The binder covers a surface of a UspA domain-containing protein from Betaproteobacteria that comprises a strand near the C-terminus, the loops around it and parts of neighboring helices. All structures and outcomes described here are computational predictions, untested by experiment.

Target sequence: MKILVAVDGSKFSLHAVKYAAKLVAGLQSGPHSITLICVHDDTGLNHAKSFVGKAAVADYLREVCEKELKPARKLLEAAGIRHDMVERTGHVAKEILDCAGKGKFDLVVLGSKGRGAIADLLIGSVAQRVLAAARQPVLLVK

Starting binder, a 69-residue minibinder: SRPPYARVGGLIAYYFRTDDEPVFLFSPLNDEEARAIAERIVEQIIRLLDEDGRPLSEEEAEELAAALS

This is the structural model for those sequences.
């Protein structure tokens, strides 16, 4: 089972990684893996690209992604779970959907901010956009 | 036995509680392959994580549909 988990450095995304890790750790037979995806929207950085160069902006975003991925990577390493990491720039939901489709993932996992009751459920714009277009099941972890 | 699901805005929704935090599994309503995968995941959640799903009430399903619209 190939699982794609979105990570943005928040405690909500880390909870999602933890849940996915528990799910995978209990599976038997066949290869199972988690891919962590970190996406940064770079549309607000066009001026910076012109000033310091595209390579400098790309290096900055890569450093941000590495920092955000680190707690999730350490969690999966400690659990002994097969994993890799993907860094993207662009529209967050679009990049998640593209990766999920092209990578032929079975499940997309997202963290979501909320107050714990369904009446107070806050589904963020990224999750709404992913749910609207995903061909895969989507697990929303609060 | 299989936990019940709700139909929400073109999706099938399963609801689980874990440590007082809700977990939702969504699947496209008219996609048999995605539904088959979703049902396998539901079975793994129940058996491996020892979590019971429960049905959404009509009120809960309506609130979720509003949040997704």
């Amino acid at each position: 089972m190939k699982i794609l988990v979105a990570v943005d450095g928040s405690k909500f995304s880390l909870h999602a990684v933890k849940y996915a890790a528990k799910l995978v750790a209990g599976l038997q037979s066949g290869p199972h893996s988690i891919t962590l995806i970190c996406v940064h929207d770079d549309t607000g950085l066009n001026h910076a690209k012109s000033f310091v160069g595209k390579a400098a902006v790309a290096d900055y975003l890569r450093e941000v992604c590495e920092k955000e991925l680190k707690p999730a990577r350490k969690l999966l390493e400690a659990a002994g779970i097969r994993h890799d990491m993907v860094e993207r720039t662009g529209h967050v939901a679009k990049e998640i959907l593209d990766c999920a489709g092209k990578g032929k993932f079975d499940l997309v996992v997202l963290g979501s901010k909320g107050r714990g009751a369904i009446a107070d459920l806050l589904i963020g714009s990224v999750a709404q956009r992913v749910l609207a277009a995903a061909r895969q099941p989507v697990l929303l972890v609060k | 036995s299989r936990p019940p699901y709700a139909r929400v805005g073109g999706l099938i929704a399963y609801y689980f509680r874990t440590d007082d935090e809700p977990v939702f599994l969504f699947s496209p309503l008219n996609d048999e392959e995605a539904r088959a995968i979703a049902e396998r995941i539901v079975e793994q959640i129940i058996r491996l994580l020892d979590e019971d799903g429960r049905p959404l009430s009509e009120e809960e399903a309506e609130e979720l549909a509003a949040a997704l619209s």

Initially, the binder's third strand pairs with the target backbone at V138, L140 and K142. Its first helix lies against target M1, L23, L27, L107 and P137, and its second reaches target I118, A119 and I123. Each step makes one or more substitutions in the binder and is compared with the reference, the best design up to that point.

Step 1 combines A34I, I37L, I41A and L48F in the first helix, and predicted affinity falls sharply. I34 and F48 find contacts, the former with target R135 and the latter with target Y19, K22, L23 and G26. However, L37 loses hold of target D106 and P137, and A41 only grazes a patch that isoleucine covered at M1, L107 and P137. This thinner packing may explain the decline, although no substitution is isolated. The starting design remains the reference.

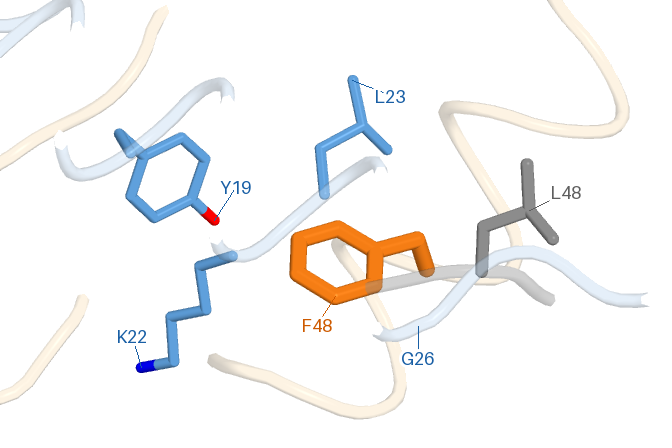
L48F with target Y19, K22, L23 and G26, the old binder overlaid on the new pose; in close-ups, old side chains are gray, new ones orange and target residues blue. Only one of the repeated predictions is pictured each time, with dashes for its possible hydrogen bonds; some don't hold up in repeat predictions, and the text doesn't count them.

Step 2, F26W in the third strand, is predicted to destabilize the complex severely. Tryptophan keeps the backbone hydrogen bond to target V138 and the packing on L131 and L140, and adds I123. Elsewhere, binder F24 and E63 leave target I118 and A119, suggesting that the larger ring disturbs the fit nearby. It is discarded.

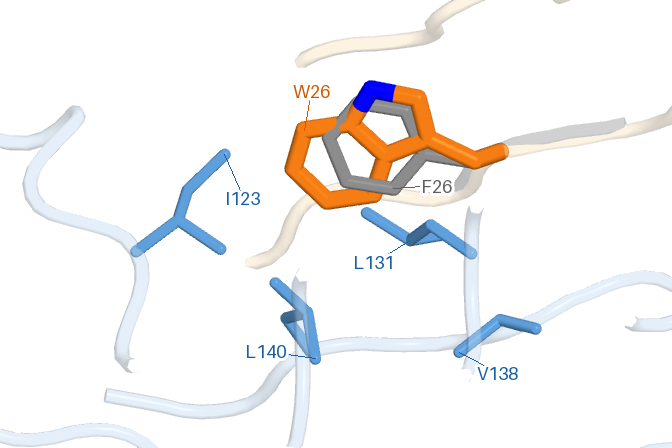
F26W with target I123, L131, V138 and L140.

In step 3, E60Q in the second helix improves predicted binding and gives a new reference. The side chain moves from target I118 to L121, and binder R17 forms a salt bridge with target D120, although binder A67 loses its hydrogen bond to Q128. A neutral amide may sit more comfortably than a carboxylate beside these hydrophobic residues and the acidic D120.

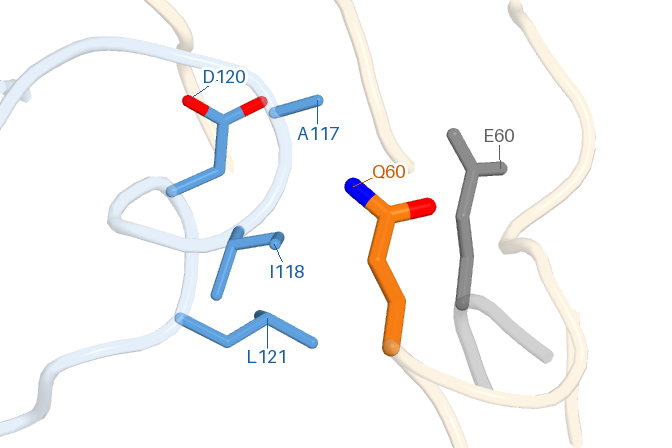
E60Q with target A117, I118, D120 and L121.

Step 4 places L56F in a binder loop. Predicted affinity decreases, and leucine is retained. Whereas leucine only brushes target L121, phenylalanine rests on I118. Binder Q60 also shifts to I118, and the salt bridge between binder R17 and target D120 disappears. The aromatic contact apparently does not repay this rearrangement.

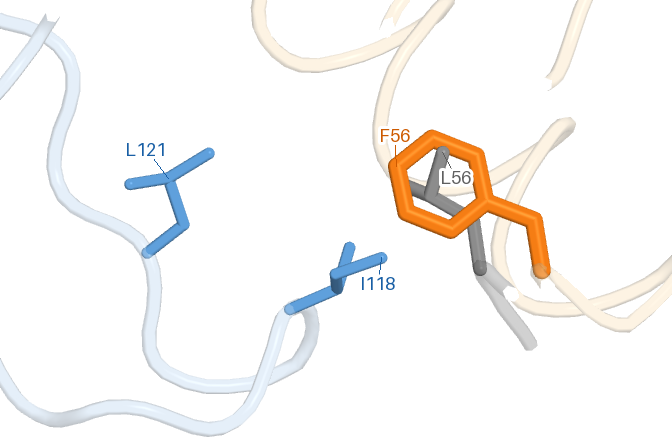
L56F with target I118 and L121.

The first-helix pair I37D and R40E, step 5, is predicted to be highly damaging and is dropped. D37 still meets target P137 but no longer D106, and E40 loses arginine's marginal contact with target M1. Both add negative charge near D106, so repulsion is plausible, as is the cost of replacing a hydrophobic side chain at the interface.

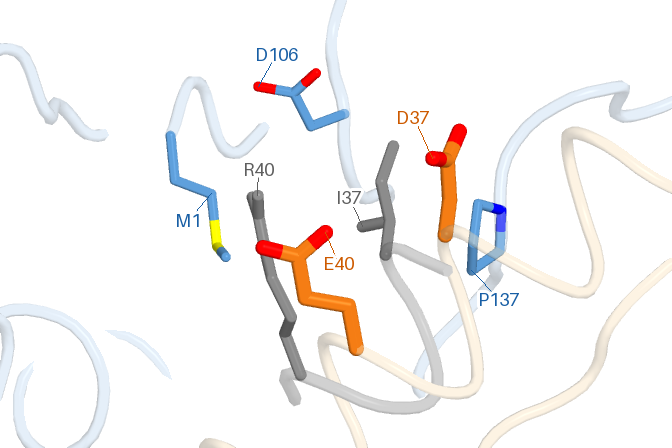
I37D and R40E with target M1, D106 and P137.

With F24E and L25Y in step 6, predicted binding is greatly reduced, and the binder cannot be placed reliably. In the reference, which stands, F24 lies against target D120 and L121 while hydrogen bonding to the L140 backbone, and L25 rests on L139. A carboxylate near D120 or a bulky ring at L139 could each upset the strand pairing, but the uncertain structure cannot decide between them.

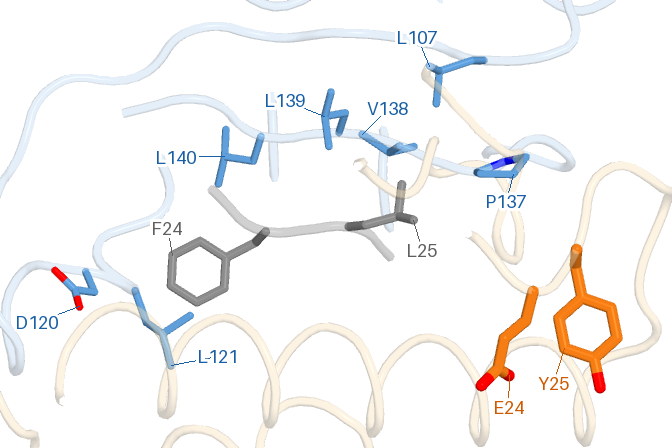
F24E and L25Y overlaid on the earlier pose, with target L107, D120, L121 and P137 to L140.

Step 7 introduces P22E in the third strand and Q44E in the first helix, which together are predicted to stabilize the complex. Both are carried forward. Binder E22 keeps the backbone hydrogen bond and packing with target K142 while leaving D120, and E44 extends from target L27 to L23. Binder E21 also gains packing on target Y19 and a salt bridge with K22. Removing proline may let the strand and preceding loop settle better, though the contribution of each substitution is unresolved.

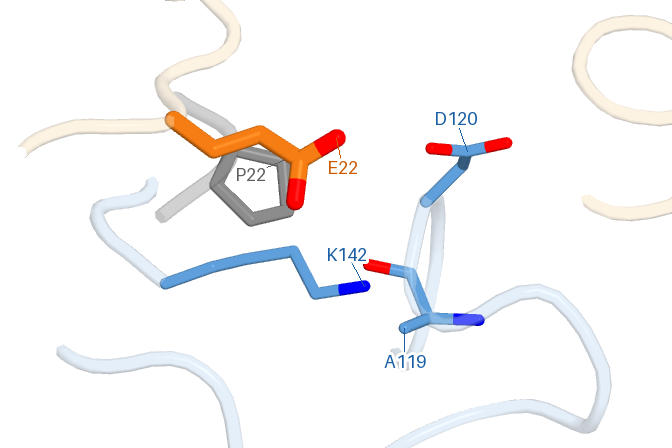
P22E with target A119, D120 and K142.

Step 8 is T18D, which leaves predicted binding essentially unchanged. Neither threonine nor aspartate makes a persistent target contact from this loop position, consistent with the lack of effect. The reference stays the same.

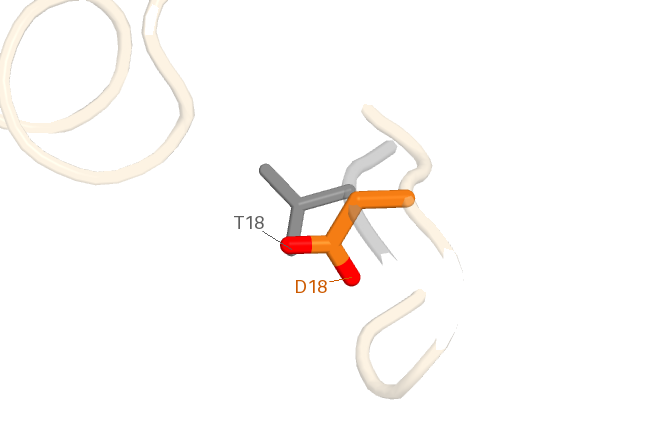
T18D, with no target residue near enough to be drawn.

In step 9, F26W is applied to the current reference, and predicted affinity falls. Tryptophan has the same target partners as phenylalanine, L131, L140 and the V138 backbone, while contacts along the binder's first helix shift. The contacts do not explain the loss, but results in both backgrounds suggest that the site suits the smaller ring. Phenylalanine stays.

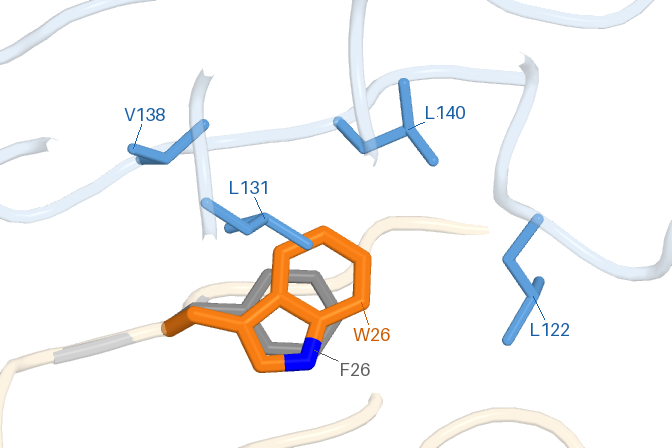
F26W with target L122, L131, V138 and L140.

L49F, at the end of the first helix, is predicted to be tolerated in step 10, without displacing the reference. Leucine scarcely reaches target Y19, whereas phenylalanine lies against Y19 and K22. Binder L48 meanwhile gives up K22 for G26, so packing may be redistributed more than increased.

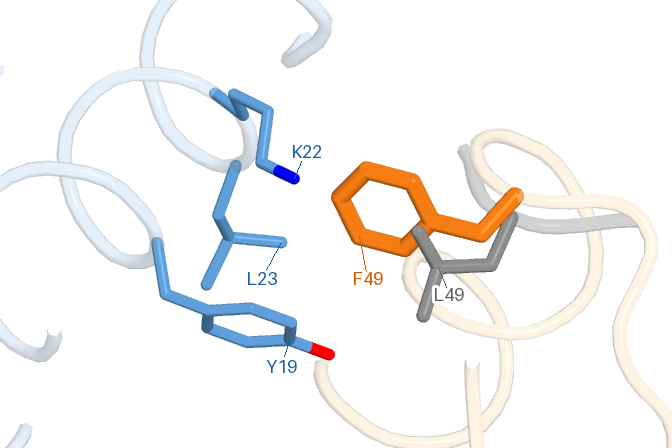
L49F with target Y19, K22 and L23.

Step 11 brings together L11I, Y15R, E21I and I41F, with little net change in predicted affinity. In the first helix, F41 adds target I3, L23 and L27 to M1 and L107. The loop residue I21 trades a hydrogen bond to target H15 and the K22 salt bridge for nonpolar contact with H15, Y19 and V141. In the second strand, I11 loses target L131, and position 15 has no lasting contact before or after. Gains and losses may cancel, and none of the substitutions is kept.

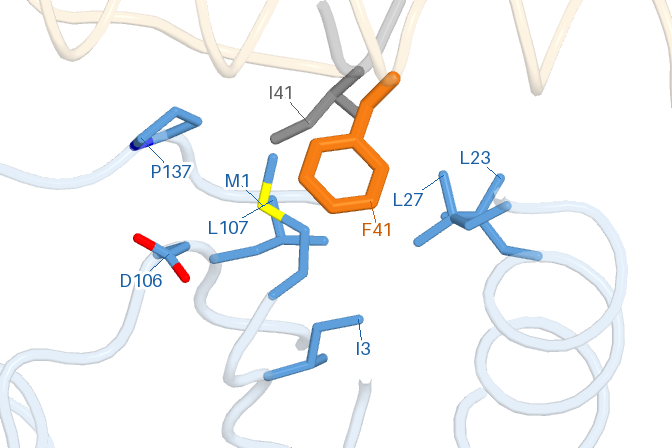
I41F with target M1, I3, L23, L27, D106, L107 and P137.

For L48I and E59Y, step 12, predicted binding is about the same, so the reference holds. Position 48 moves from target K22 and L23 to L23, G26 and L27, while position 59 in the second helix stays clear of the target. Either aliphatic side chain appears able to cover this stretch of target helix.

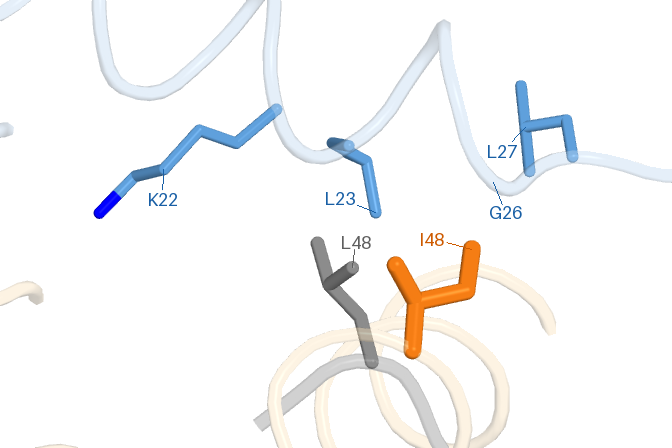
L48I with target K22, L23, G26 and L27.

Step 13 pairs F24A with R47N and is predicted to destabilize the complex. Alanine preserves the backbone hydrogen bond to target L140 but loses the ring's packing on L121. Position 47 in the first helix has no stable target contact in either form, making the lost ring the likelier cause, though it is not tested alone. Neither is adopted.

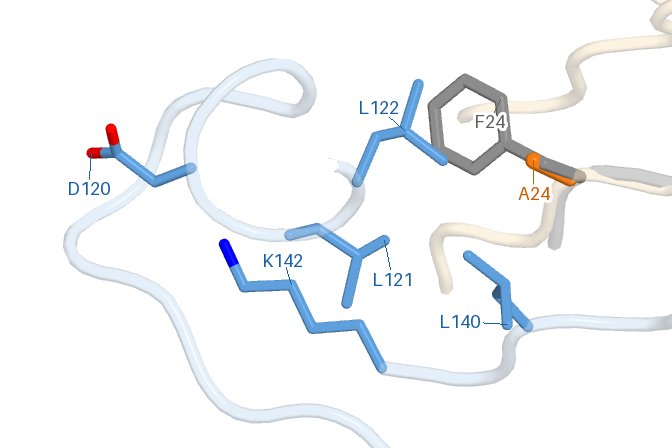
F24A with target D120, L121, L122, L140 and K142.

In step 14, L25E causes a steep fall in predicted affinity, and no dependable binding pose emerges. Leucine, which is retained, sits on target L139 in the middle of the paired strand. Burying a carboxylate on this nonpolar surface would probably cost hydration without supplying a compensating charge.

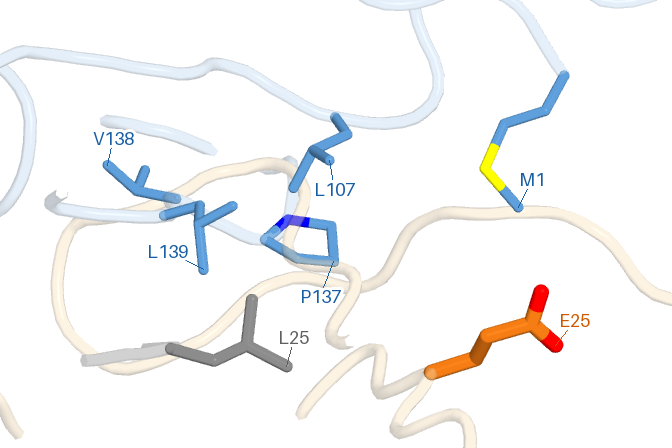
L25E overlaid on the earlier pose, with target M1, L107, P137, V138 and L139.

Step 15 combines A13V, T18D, I41V and L49Q. Predicted affinity increases, and this design becomes the reference. Q49 hydrogen bonds to target Y19, which leucine hardly touched, and D18 now makes a backbone hydrogen bond with target R115. V41 maintains packing on target M1 and L107, while V13 in the second strand, like alanine, has no sustained target contact. The new polar interactions may account for the gain, but T18D alone was neutral in step 8, and the credit belongs to the set.

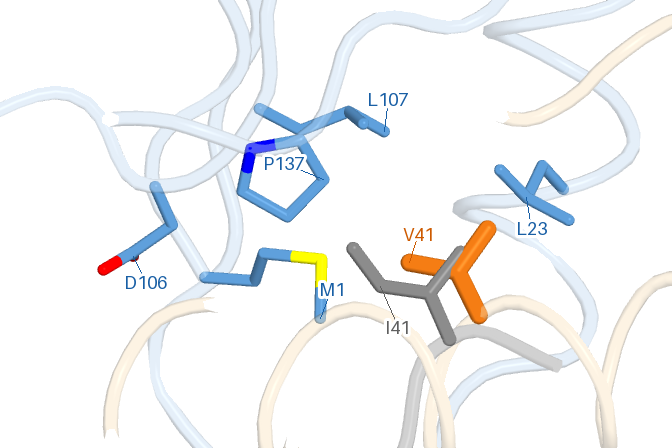
I41V with target M1, L23, D106, L107 and P137.

D31S and E63Q, step 16, are predicted to be tolerated but bring no advantage and are not kept. Loop position 31 only skims target R135 either way. In the second helix, Q63 gives up glutamate's packing and hydrogen bond at target A119 for a glancing contact with L122, suggesting that the A119 interaction is dispensable.

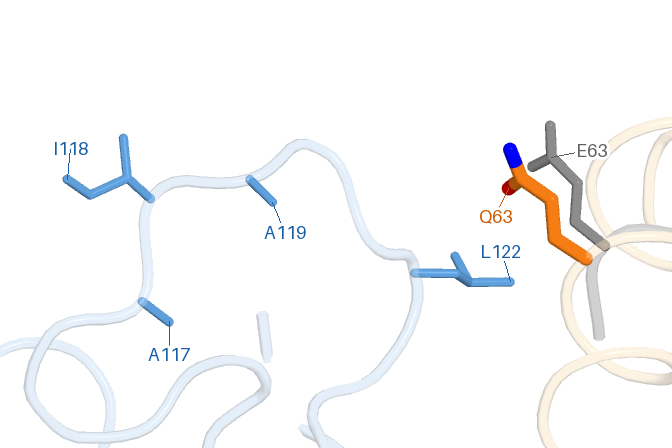
E63Q with target A117, I118, A119 and L122.

Step 17 makes L11Y, F26K, E44D and E63P, and predicted binding is strongly reduced. Y11 leaves target L131 and only brushes A132. K26 keeps the V138 pairing and L131 contact and hydrogen bonds to the L131 backbone, but loses target L140. The shorter D44 reaches target L27 but not L23, and P63 loses target A119. A charge in the hydrophobic site at position 26 and a proline within a helix are both plausible liabilities. The set is discarded.

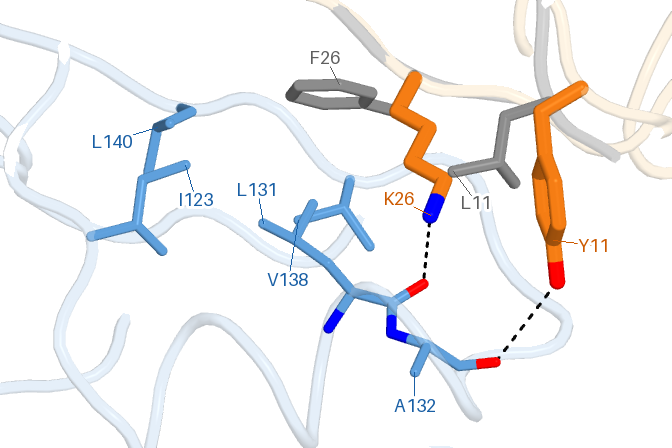
F26K and L11Y with target I123, L131, A132, V138 and L140.

The best design overall is that of step 15, carrying A13V, T18D, P22E, I41V, Q44E, L49Q and E60Q. Its predicted binding is much improved over the start, and its interface is modelled with confidence.

Final binder: SRPPYARVGGLIVYYFRDDDEEVFLFSPLNDEEARAIAERVVEEIIRLQDEDGRPLSEEQAEELAAALS

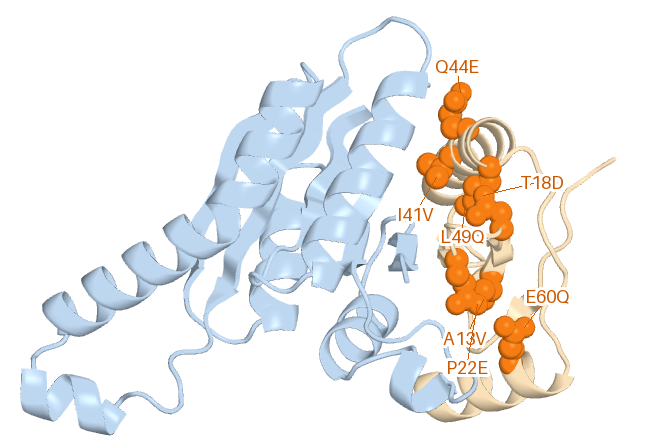
The final complex, with the target pale blue, the binder pale orange and side chains that differ from the start as orange spheres.

The predictions favor a binder whose positions 22, 24 and 26 pair with the target backbone at K142, L140 and V138, supported by hydrophobic side chains. The preferred residues are leucine at 25, against target L139, phenylalanine at 26, against L131 and L140, and probably phenylalanine at 24. Along the first helix, they favor isoleucine at 37 by target P137, valine, isoleucine or possibly phenylalanine at 41 by M1 and L107, and leucine or isoleucine at 48.

Polar residues suit the margins. Neutral glutamine is favored over glutamate at binder position 60. Glutamates at 22 and 44 and glutamine at 49, facing target Y19, have support only in combinations. The predictions argue against charge at 25, tryptophan at 26 and phenylalanine at 56 and, on evidence from grouped substitutions, against charge at 24, 26 or 37 and alanine at 24 or 41. A larger side chain that merely adds contacts is no assurance of higher predicted affinity.